# Mutating a minibinder against dTDP-4-dehydrorhamnose 3,5-epimerase

The starting design is a 64-residue minibinder with three helices, set against strands and loops of the bacterial enzyme dTDP-4-dehydrorhamnose 3,5-epimerase. All structures and effects here are computed predictions, assessed at the interface rather than measured.

Target: MKITKTTIEGCLRVENTILEDDRGFFVETYRQSELSAALGRPYRFAQGNHSRSQPGVLRGFHTEPWDKLFYVASGTALCVVADTRPESPTFGRHERFLLGDEGTRDRVFIAEGLSNGFYTFSEVHYINDVSGEFTPEGRGGVIWNDPTLAIDWPVADPLLSEKDAGLPTLAQLHPDHSLVTAL

Starting binder: QSSYYNFSSEEVDELFEEFMKSPDYKEYKKEYSSSSSSSSSSSSKSKLLFELLKKFLKKYRKKR

Co-folded model of the target and the binder:
Amino acid sequence: MKITKTTIEGCLRVENTILEDDRGFFVETYRQSELSAALGRPYRFAQGNHSRSQPGVLRGFHTEPWDKLFYVASGTALCVVADTRPESPTFGRHERFLLGDEGTRDRVFIAEGLSNGFYTFSEVHYINDVSGEFTPEGRGGVIWNDPTLAIDWPVADPLLSEKDAGLPTLAQLHPDHSLVTAL
Amino acid sequence: QSSYYNFSSEEVDELFEEFMKSPDYKEYKKEYSSSSSSSSSSSSKSKLLFELLKKFLKKYRKKR
């Protein structure tokens, strides 16, 4: 298992060897011992999540009080991580990942407080292992087309849930941050 | 071409910059962005976008 840093503090790319033949592929999504060694502490996930989305869906940006290890098990998605932590030295940065059948089989690890979302080019099966069991407290999000993040999504009108369509901008969340007050 | 081609973060940024500047994407954006209504289903729009992306990826991988 190979783990590499990204430009966002607390966002890591997780790569494993893909074994493939005429029948398909096999890939380990993580090994607990290697993940613990890379993070420098005993590490366990508390909950696993699986979602299926139709083509043209955008989910996010979601901010939760737990770490996430996510990947695309089937289909193809543009996945984005944004640093929306106002005290972070990498606040306002984003990283893009093309995951799934037409991208990579990599997993992406993100520390709690980072924001993530994805747009589906196809039907997508998305896996998200998390370090805490679900609780409604401490959860938030940022609007997908936030002008401060300025993410170049390949669509203007994705399918959004009512909740995701109503998420705030970074300017609304952090009105005094220097990156959101620049005009 | 293998569906398991690995992309670095820098490669994904470059890939999408080039894709979104391509004539096929610009034509798609002009046709489907001129209406604010959902006159066609998002599923149909995304299927076409995905076919354009796959066509672009095939060319992009050949140059590498």
């Amino acid at each position: 298992m190979k783990i590499t840093k990204t430009t966002i503090e607390g966002c890591l790319r997780v790569e494993n060897t893909i074994l493939e033949d005429d029948r398909g592929f096999f890939v380990e999504t993580y090994r607990q011992s290697e993940l613990s060694a890379a993070l420098g502490r005993p590490y366990r996930f508390a909950q696993g999540n699986h979602s299926r989305s139709q083509p043209g869906v955008l989910r996010g940006f979601h901010t939760e009080p737990w770490d996430k290890l996510f990947y695309v098990a089937s289909g193809t998605a543009l996945c984005v991580v944004a640093d929306t932590r106002p005290e972070s030295p990498t606040f306002g940065r984003h990283e893009r990942f093309l995951l799934g059948d037409e991208g990579t089989r990599d997993r992406v690890f993100i520390a709690e407080g980072l924001s993530n979302g994805f747009y589906t080019f196809s039907e997508v099966h998305y896996i998200n292992d998390v370090s805490g069991e679900f609780t409604p407290e401490g959860r938030g999000g940022v609007i997908w087309n936030d002008p401060t993040l300025a993410i170049d999504w390949p669509v203007a009108d994705p399918l959004l849930s009512e909740k995701d369509a109503g998420l705030p901008t970074l300017a609304q969340l952090h009105p005094d941050h220097s990156l959101v007050t620049a005009l | 071409q293998s569906s398991y081609y690995n992309f670095s973060s820098e490669e994904v940024d470059e890939l999408f910059e080039e894709f979104m500047k391509s004539p096929d994407y610009k034509e798609y954006k002009k046709e489907y962005s001129s209406s604010s209504s959902s006159s066609s289903s998002s599923s149909s729009k995304s299927k076409l976008l995905f076919e354009l992306l796959k066509k672009f990826l095939k060319k992009y991988r050949k140059k590498r």

The binder's Phe16, in helix 1, rests on the target's Leu78, Leu98 and Phe121. Helix 2 reaches the target's Pro154, while helix 3 brings the binder's Leu49, Phe50 and Leu53 against Phe121.

Each round mutates the template, the best design so far, and is compared with it. Mutated residues belong to the binder, and the partners they contact belong to the target.

## Round 1: Leu49→Tyr, Lys54→Ile

In helix 3, Leu49 touches Phe121 and Lys54 lies against Glu102. The mutant ranks lower. Tyr49 adds Pro154 and Ile54 still meets Glu102, but the binder shifts and its Phe16 leaves Phe121. The bulkier ring may disturb neighbouring packing.

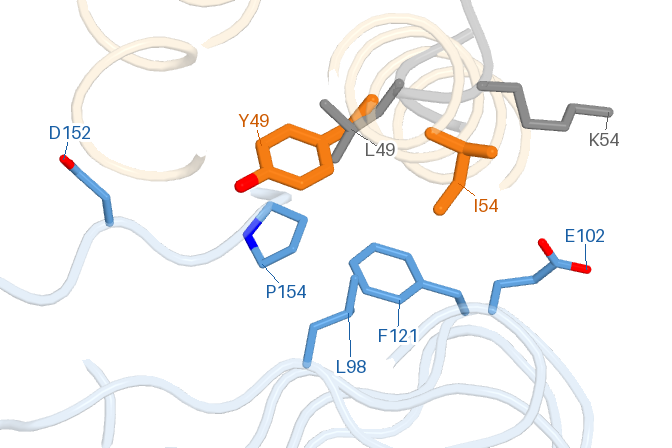
Leu49→Tyr and Lys54→Ile near target Phe121, Pro154 and Glu102, with the old binder overlaid on the new pose (old side chains gray, new orange, target blue). Only one of the repeated predictions is pictured each time, with dashes for its possible hydrogen bonds; a bond that most other predictions lack is treated as absent in the text.

## Round 2: Ser3→Thr, Tyr4→Ala, Leu49→Met

In the N-terminal loop, Ser3 grazes Asp101 and Gly103, and Tyr4 covers Ile18 and Glu20. Leu49 touches Phe121. The predicted effect is negative. Met49 adds Pro154, but Thr3 and Ala4 hold nothing, so losing the tyrosine ring is a plausible cost.

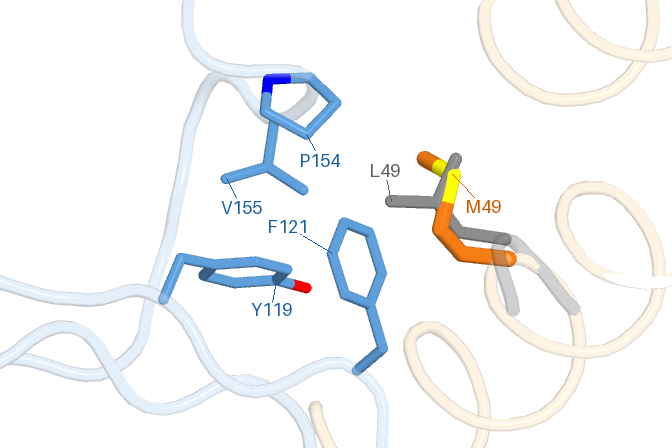
Leu49→Met beside target Tyr119, Phe121 and Pro154.

## Round 3: Phe7→Leu, Leu49→Met

Phe7, in the same loop, touches Leu98 and Thr104, and its backbone hydrogen-bonds to Arg13. Leu49 sits on Phe121. The ranking is essentially unchanged, and the template stays. Leu7 gives up Leu98 while Met49 gains Tyr119 and Pro154. Both may be tolerated, or their effects may cancel.

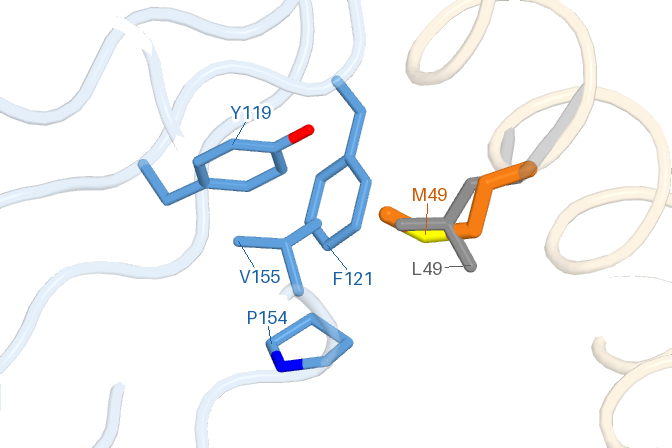
Leu49→Met with target Tyr119, Phe121, Pro154 and Val155.

## Round 4: Lys45→Gln, Phe50→Tyr

On helix 3, Lys45 forms a salt bridge with Asp157, and Phe50 nestles among Thr76, Glu102, Phe121 and Ser122. Predicted affinity hardly moves, so neither mutation is kept. Tyr50 retains its partners and hydrogen-bonds to Thr76, perhaps offsetting the bridge that neutral Gln45 cannot make.

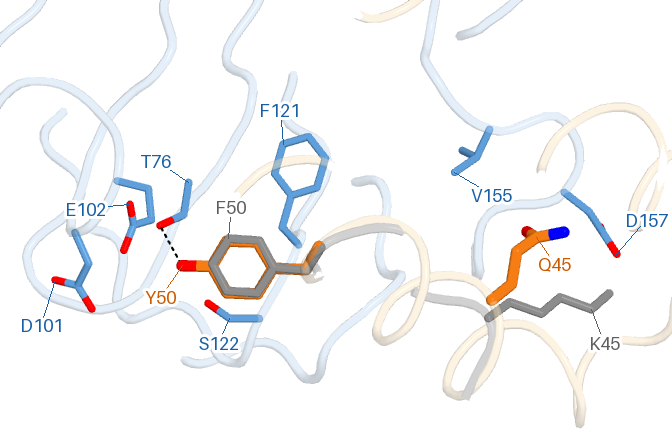
Phe50→Tyr and Lys45→Gln near target Thr76, Phe121 and Asp157.

## Round 5: Phe16→Lys, Phe50→Tyr

Phe16 covers Leu78, Leu98 and Phe121, while Phe50 occupies its site by Thr76. This pair ranks far lower, and the binder can no longer be placed reliably. Since Tyr50 is tolerated in round 4, the likely cause is Lys16, which would put a charge on a hydrophobic patch.

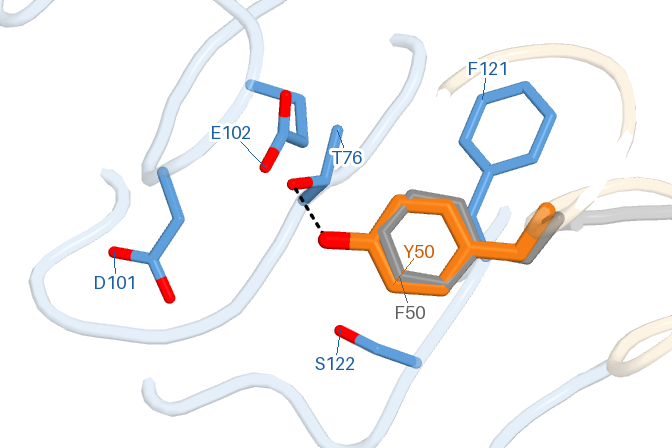
Phe50→Tyr near target Thr76, Glu102, Phe121 and Ser122.

## Round 6: Asp13→Tyr, Arg61→Gln

Asp13, in helix 1, makes a salt bridge with Arg96. Arg61, in the C-terminal loop, binds Glu102 through both charge and a hydrogen bond. The mutant is predicted to bind more tightly and becomes the template.

The pose shifts, and Tyr13 lies against Arg13, Phe97, Leu98, Leu99 and Thr104, hydrogen-bonding to Thr104 and Asp106. The binder's N-terminus gains hydrogen bonds too. Gln61 has no lasting partner, so the gain probably comes from tyrosine, whose ring and hydroxyl suit this mixed nonpolar and polar site.

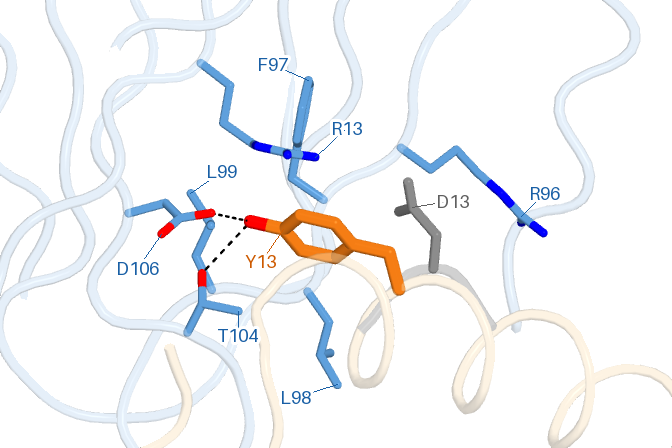
Asp13→Tyr among target Arg13, Leu98, Thr104 and Asp106, with the old binder overlaid on the new pose.

## Round 7: Tyr13→Asp, Ser36→Asn

Tyr13 fills the site just described, while the loop residue Ser36 has no stable partner. These mutations are expected to reduce affinity. Asn36 stays free, Asp13 makes only a salt bridge with Arg13, and the new N-terminal hydrogen bonds disappear. An ion pair seems a poor substitute for the ring.

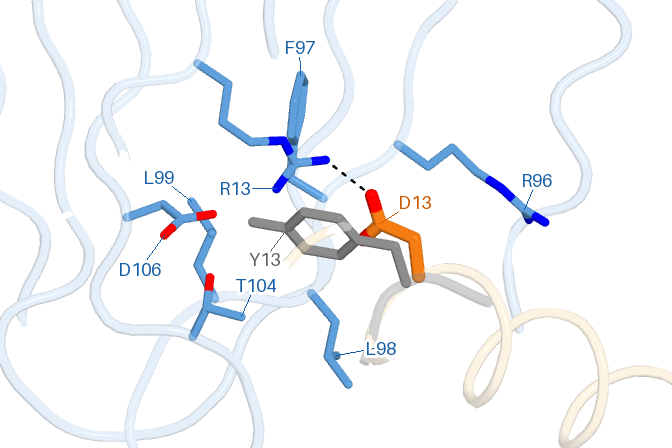
Tyr13→Asp near target Arg13, Arg96 and Leu98.

## Round 8: Gln1→Tyr, Ser36→Gln

Gln1 hydrogen-bonds through its backbone to Arg105 and Asp106, and Ser36 is unengaged. The design ranks about level with the template and is not adopted. Tyr1 keeps those bonds, which need no particular side chain, and adds Ile18 to little apparent effect. Gln36 finds no partner.

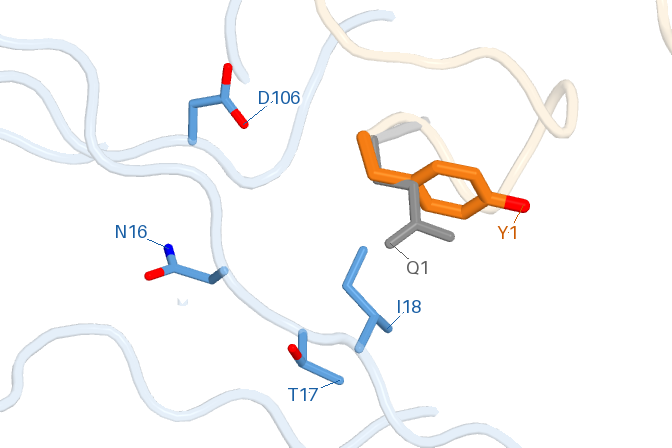
Gln1→Tyr beside target Ile18 and Asp106.

## Round 9: Leu15→Met, Ser46→Ala, Gln61→Arg

Leu15, in helix 1, and Gln61 make no sustained contact. Ser46, in helix 3, now only brushes Pro55, Gly56, Tyr119 and Phe121. The combination ranks higher and is the new template.

Ala46 sets its methyl group against nonpolar Pro55, and Arg61 restores the Glu102 salt bridge and hydrogen-bonds to the Asp101 backbone. Met15 remains uninvolved. The binder's N-terminal loop also rearranges, trading bonds from Gln1 and Ser2 for contacts from Tyr4 and Tyr5. Credit cannot be assigned to any one change.

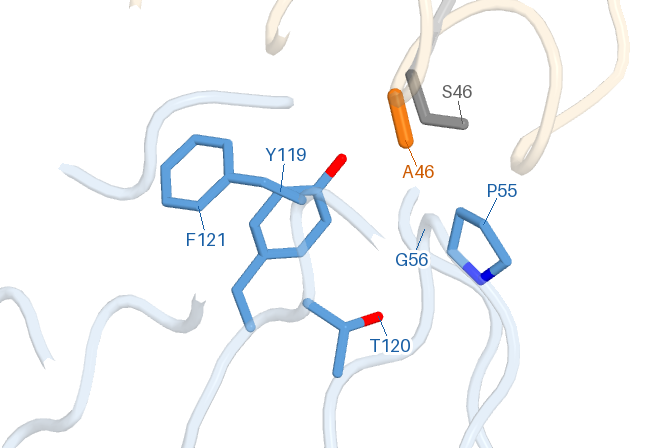
Ser46→Ala beside target Pro55, Gly56 and Tyr119.

## Round 10: Glu10→Asp, Tyr13→Ala, Arg61→Glu

Glu10, in helix 1, skims Arg13. Tyr13 fills its site by Leu98, and Arg61 pairs with Glu102. The predicted effect is strongly negative. None of the replacements holds the target. Alanine probably leaves the tyrosine site empty, while Glu61 offers the acidic Asp101–Glu102 loop a like charge.

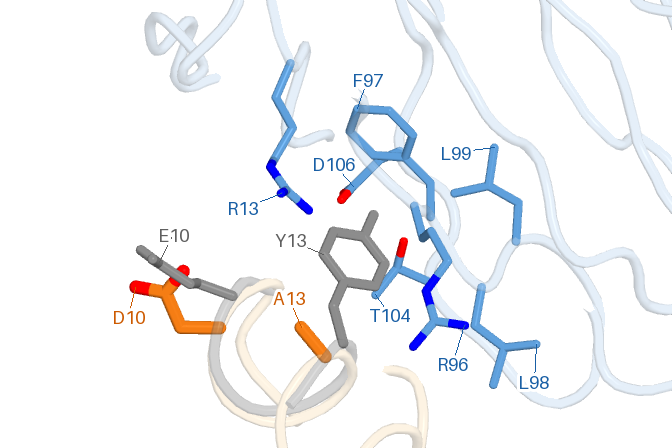
Tyr13→Ala and Glu10→Asp near target Arg13, Leu98 and Thr104.

## Round 11: Gln1→Ser, Tyr13→Asp, Glu17→Ser

Gln1 lightly meets Ile18 and Leu19, Tyr13 spans Arg13 to Asp106, and Glu17, in helix 1, bridges to Arg96. Weaker binding is predicted. Ser1 grazes Glu20, Ser17 makes only a hydrogen bond to Arg96, and Asp13 again pairs with Arg13. As in round 7, the missing ring is the likeliest cost.

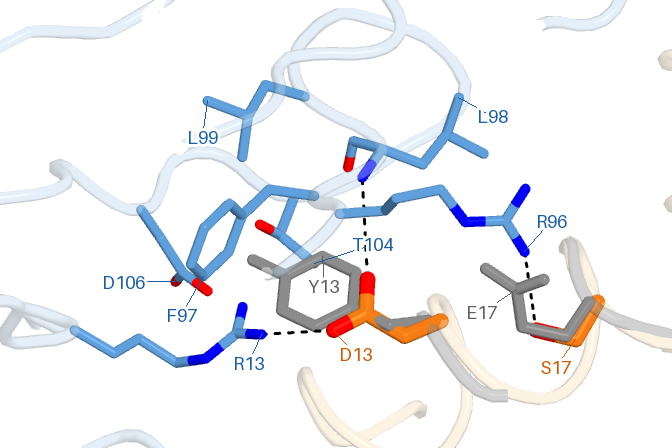
Tyr13→Asp and Glu17→Ser near target Arg13 and Arg96.

## Round 12: Ser9→Arg, Phe50→Met

Ser9, in helix 1, touches Glu15 and hydrogen-bonds to Asp106. Phe50 sits between Thr76 and Phe121. The mutations are expected to hurt badly. Arg9 forms salt bridges with Glu15 and Asp106 but comes close to positive Arg13, and Met50 loses Ser122. Repulsion, the lost ring or both may outweigh the new bridges.

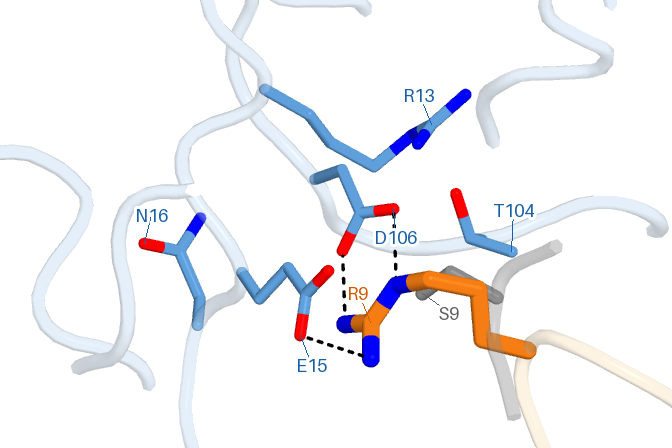
Ser9→Arg among target Arg13, Glu15 and Asp106.

## Round 13: Ser42→Pro, Lys45→Arg, Leu53→Phe

Along helix 3, Ser42 hydrogen-bonds to the backbones of Gly56 and Leu159, Lys45 pairs with Asp157, and Leu53 touches Phe121. The variant ranks much lower. Arg45 keeps the bridge, but Phe53 moves from Phe121 to Leu98, and Pro42 merely rests on Leu159. Proline cannot donate hydrogen bonds, which may explain part of the loss.

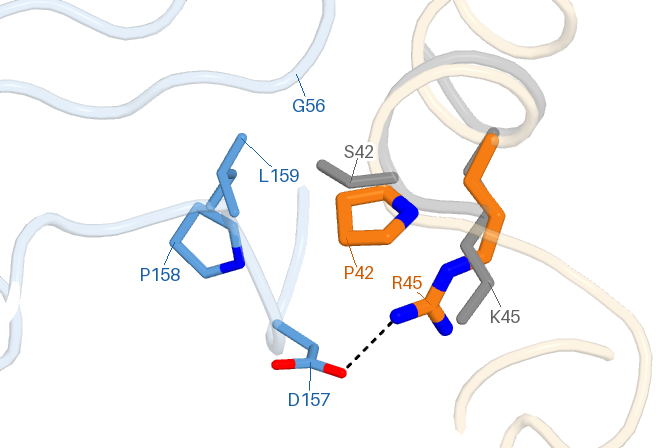
Ser42→Pro and Lys45→Arg near target Gly56, Asp157 and Leu159.

## Round 14: Ala46→Asn, Leu53→Met

Ala46 contacts Pro55, and Leu53 contacts Phe121. Affinity is expected to fall. Met53 adds Leu98, and Asn46 trades Pro55 for a hydrogen bond to Tyr119, but the binder's Ser42 loses its bonds to the target backbone. A larger residue at 46 may push this end of the helix away.

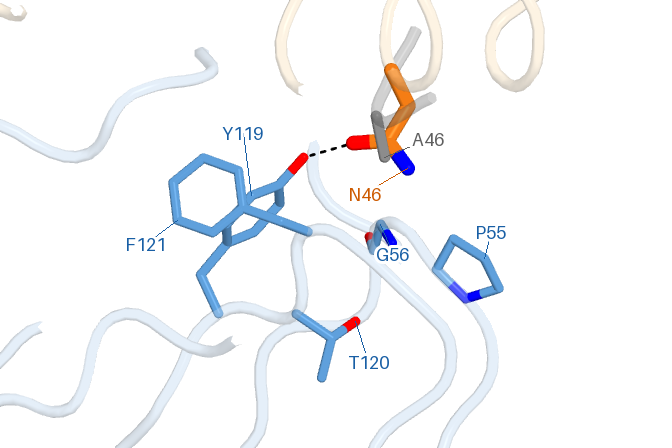
Ala46→Asn beside target Pro55, Gly56 and Tyr119.

## Round 15: Tyr4→Val, Lys54→Asn

Tyr4 now lies against Asp101 and Arg105, hydrogen-bonding to the latter, and Lys54 leans on Glu102. The pair ranks lower. Val4 and Asn54 make only glancing contacts, and the binder's Arg61 loses its bond to Asp101. Shorter side chains seem to loosen the hold on this target loop.

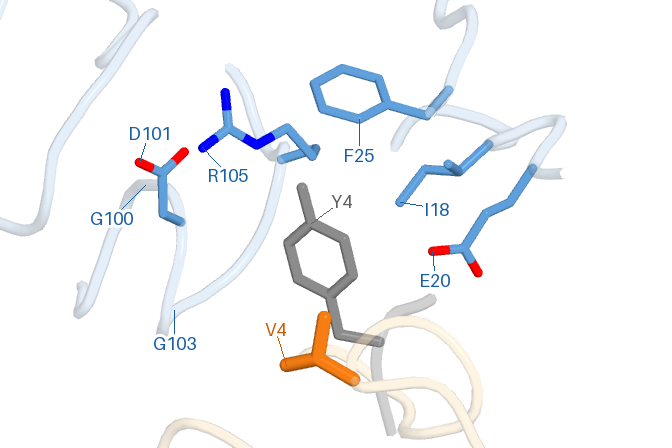
Tyr4→Val near target Asp101, Gly103 and Arg105.

## Round 16: Tyr4→Arg, Leu49→Phe, Phe50→Trp

Tyr4 engages Asp101 and Arg105, Leu49 touches Phe121 and Pro154, and Phe50 adjoins Phe121. Binding is predicted to be far weaker, with no trustworthy placement of the binder. Contacts therefore cannot explain the result, though two enlarged side chains might crowd Phe121.

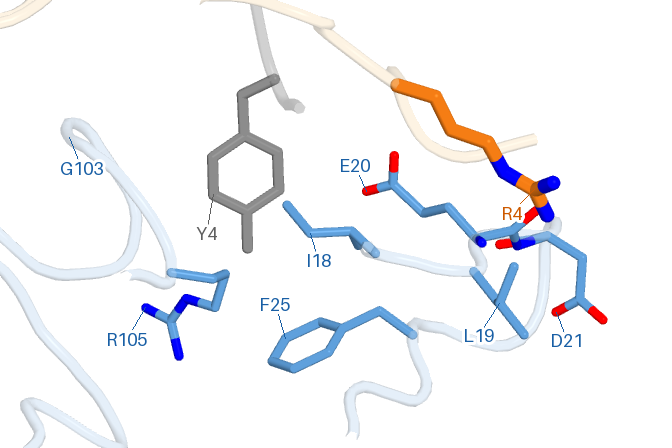
Tyr4→Arg near target Glu20 and Arg105, with the variant overlaid on the template's pose.

## Round 17: Gln1→Asp, Tyr25→Val

Gln1 brushes Ile18 and Leu19. Tyr25, in helix 2, rests on Pro154 and hydrogen-bonds to its backbone. The changes are expected to hurt. Neither replacement keeps a partner, and since Gln1 does little, valine's shorter reach and lack of a hydroxyl probably matter more.

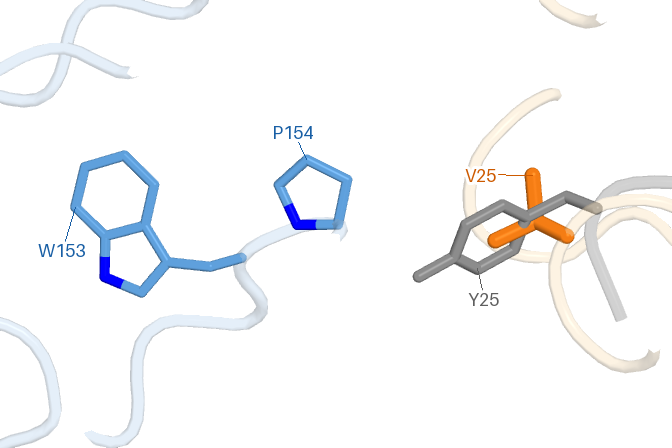
Tyr25→Val beside target Trp153 and Pro154.

## The resulting design

The round 9 template is the best overall. It carries Asp13→Tyr, Leu15→Met and Ser46→Ala, and ranks far higher than the start, with a confidently predicted interface.

Final binder: QSSYYNFSSEEVYEMFEEFMKSPDYKEYKKEYSSSSSSSSSSSSKAKLLFELLKKFLKKYRKKR

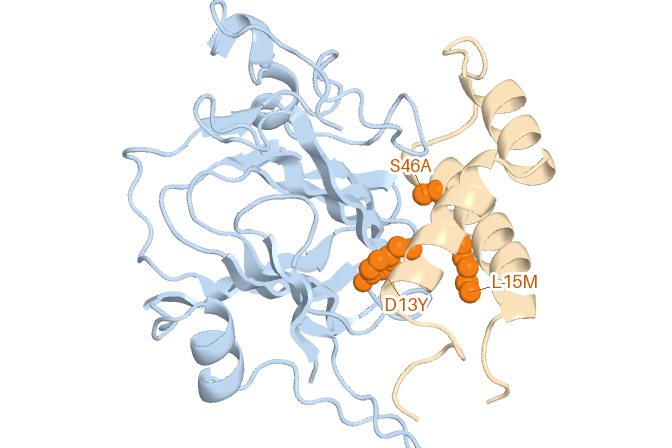
The final complex, with the target pale blue, the binder pale orange and side chains that differ from the start as orange spheres.

## What this target wants

The predictions favor a hydrophobic core over the target's Leu78, Leu98 and Phe121. On the binder, that means Phe16, leucines at 49 and 53, and a ring at 50. Methionine appears tolerated at 49, as does tyrosine at 50. The clearest preference is for tyrosine at 13, combining nonpolar contact with hydrogen bonds to the target's Thr104 and Asp106.

At the edges, the favored binder has tyrosines at 4 and 25, small residues at 9 and 46, Ser42 donating to the target backbone, and Arg61 facing the target's Glu102.

Since mutations come in groups, the cautions are inferences: avoid charge at binder position 16, large rings at 49, proline at 42, an acid at 61 and shortening the interface tyrosines. An added salt bridge or hydrogen bond does not by itself ensure tighter predicted binding.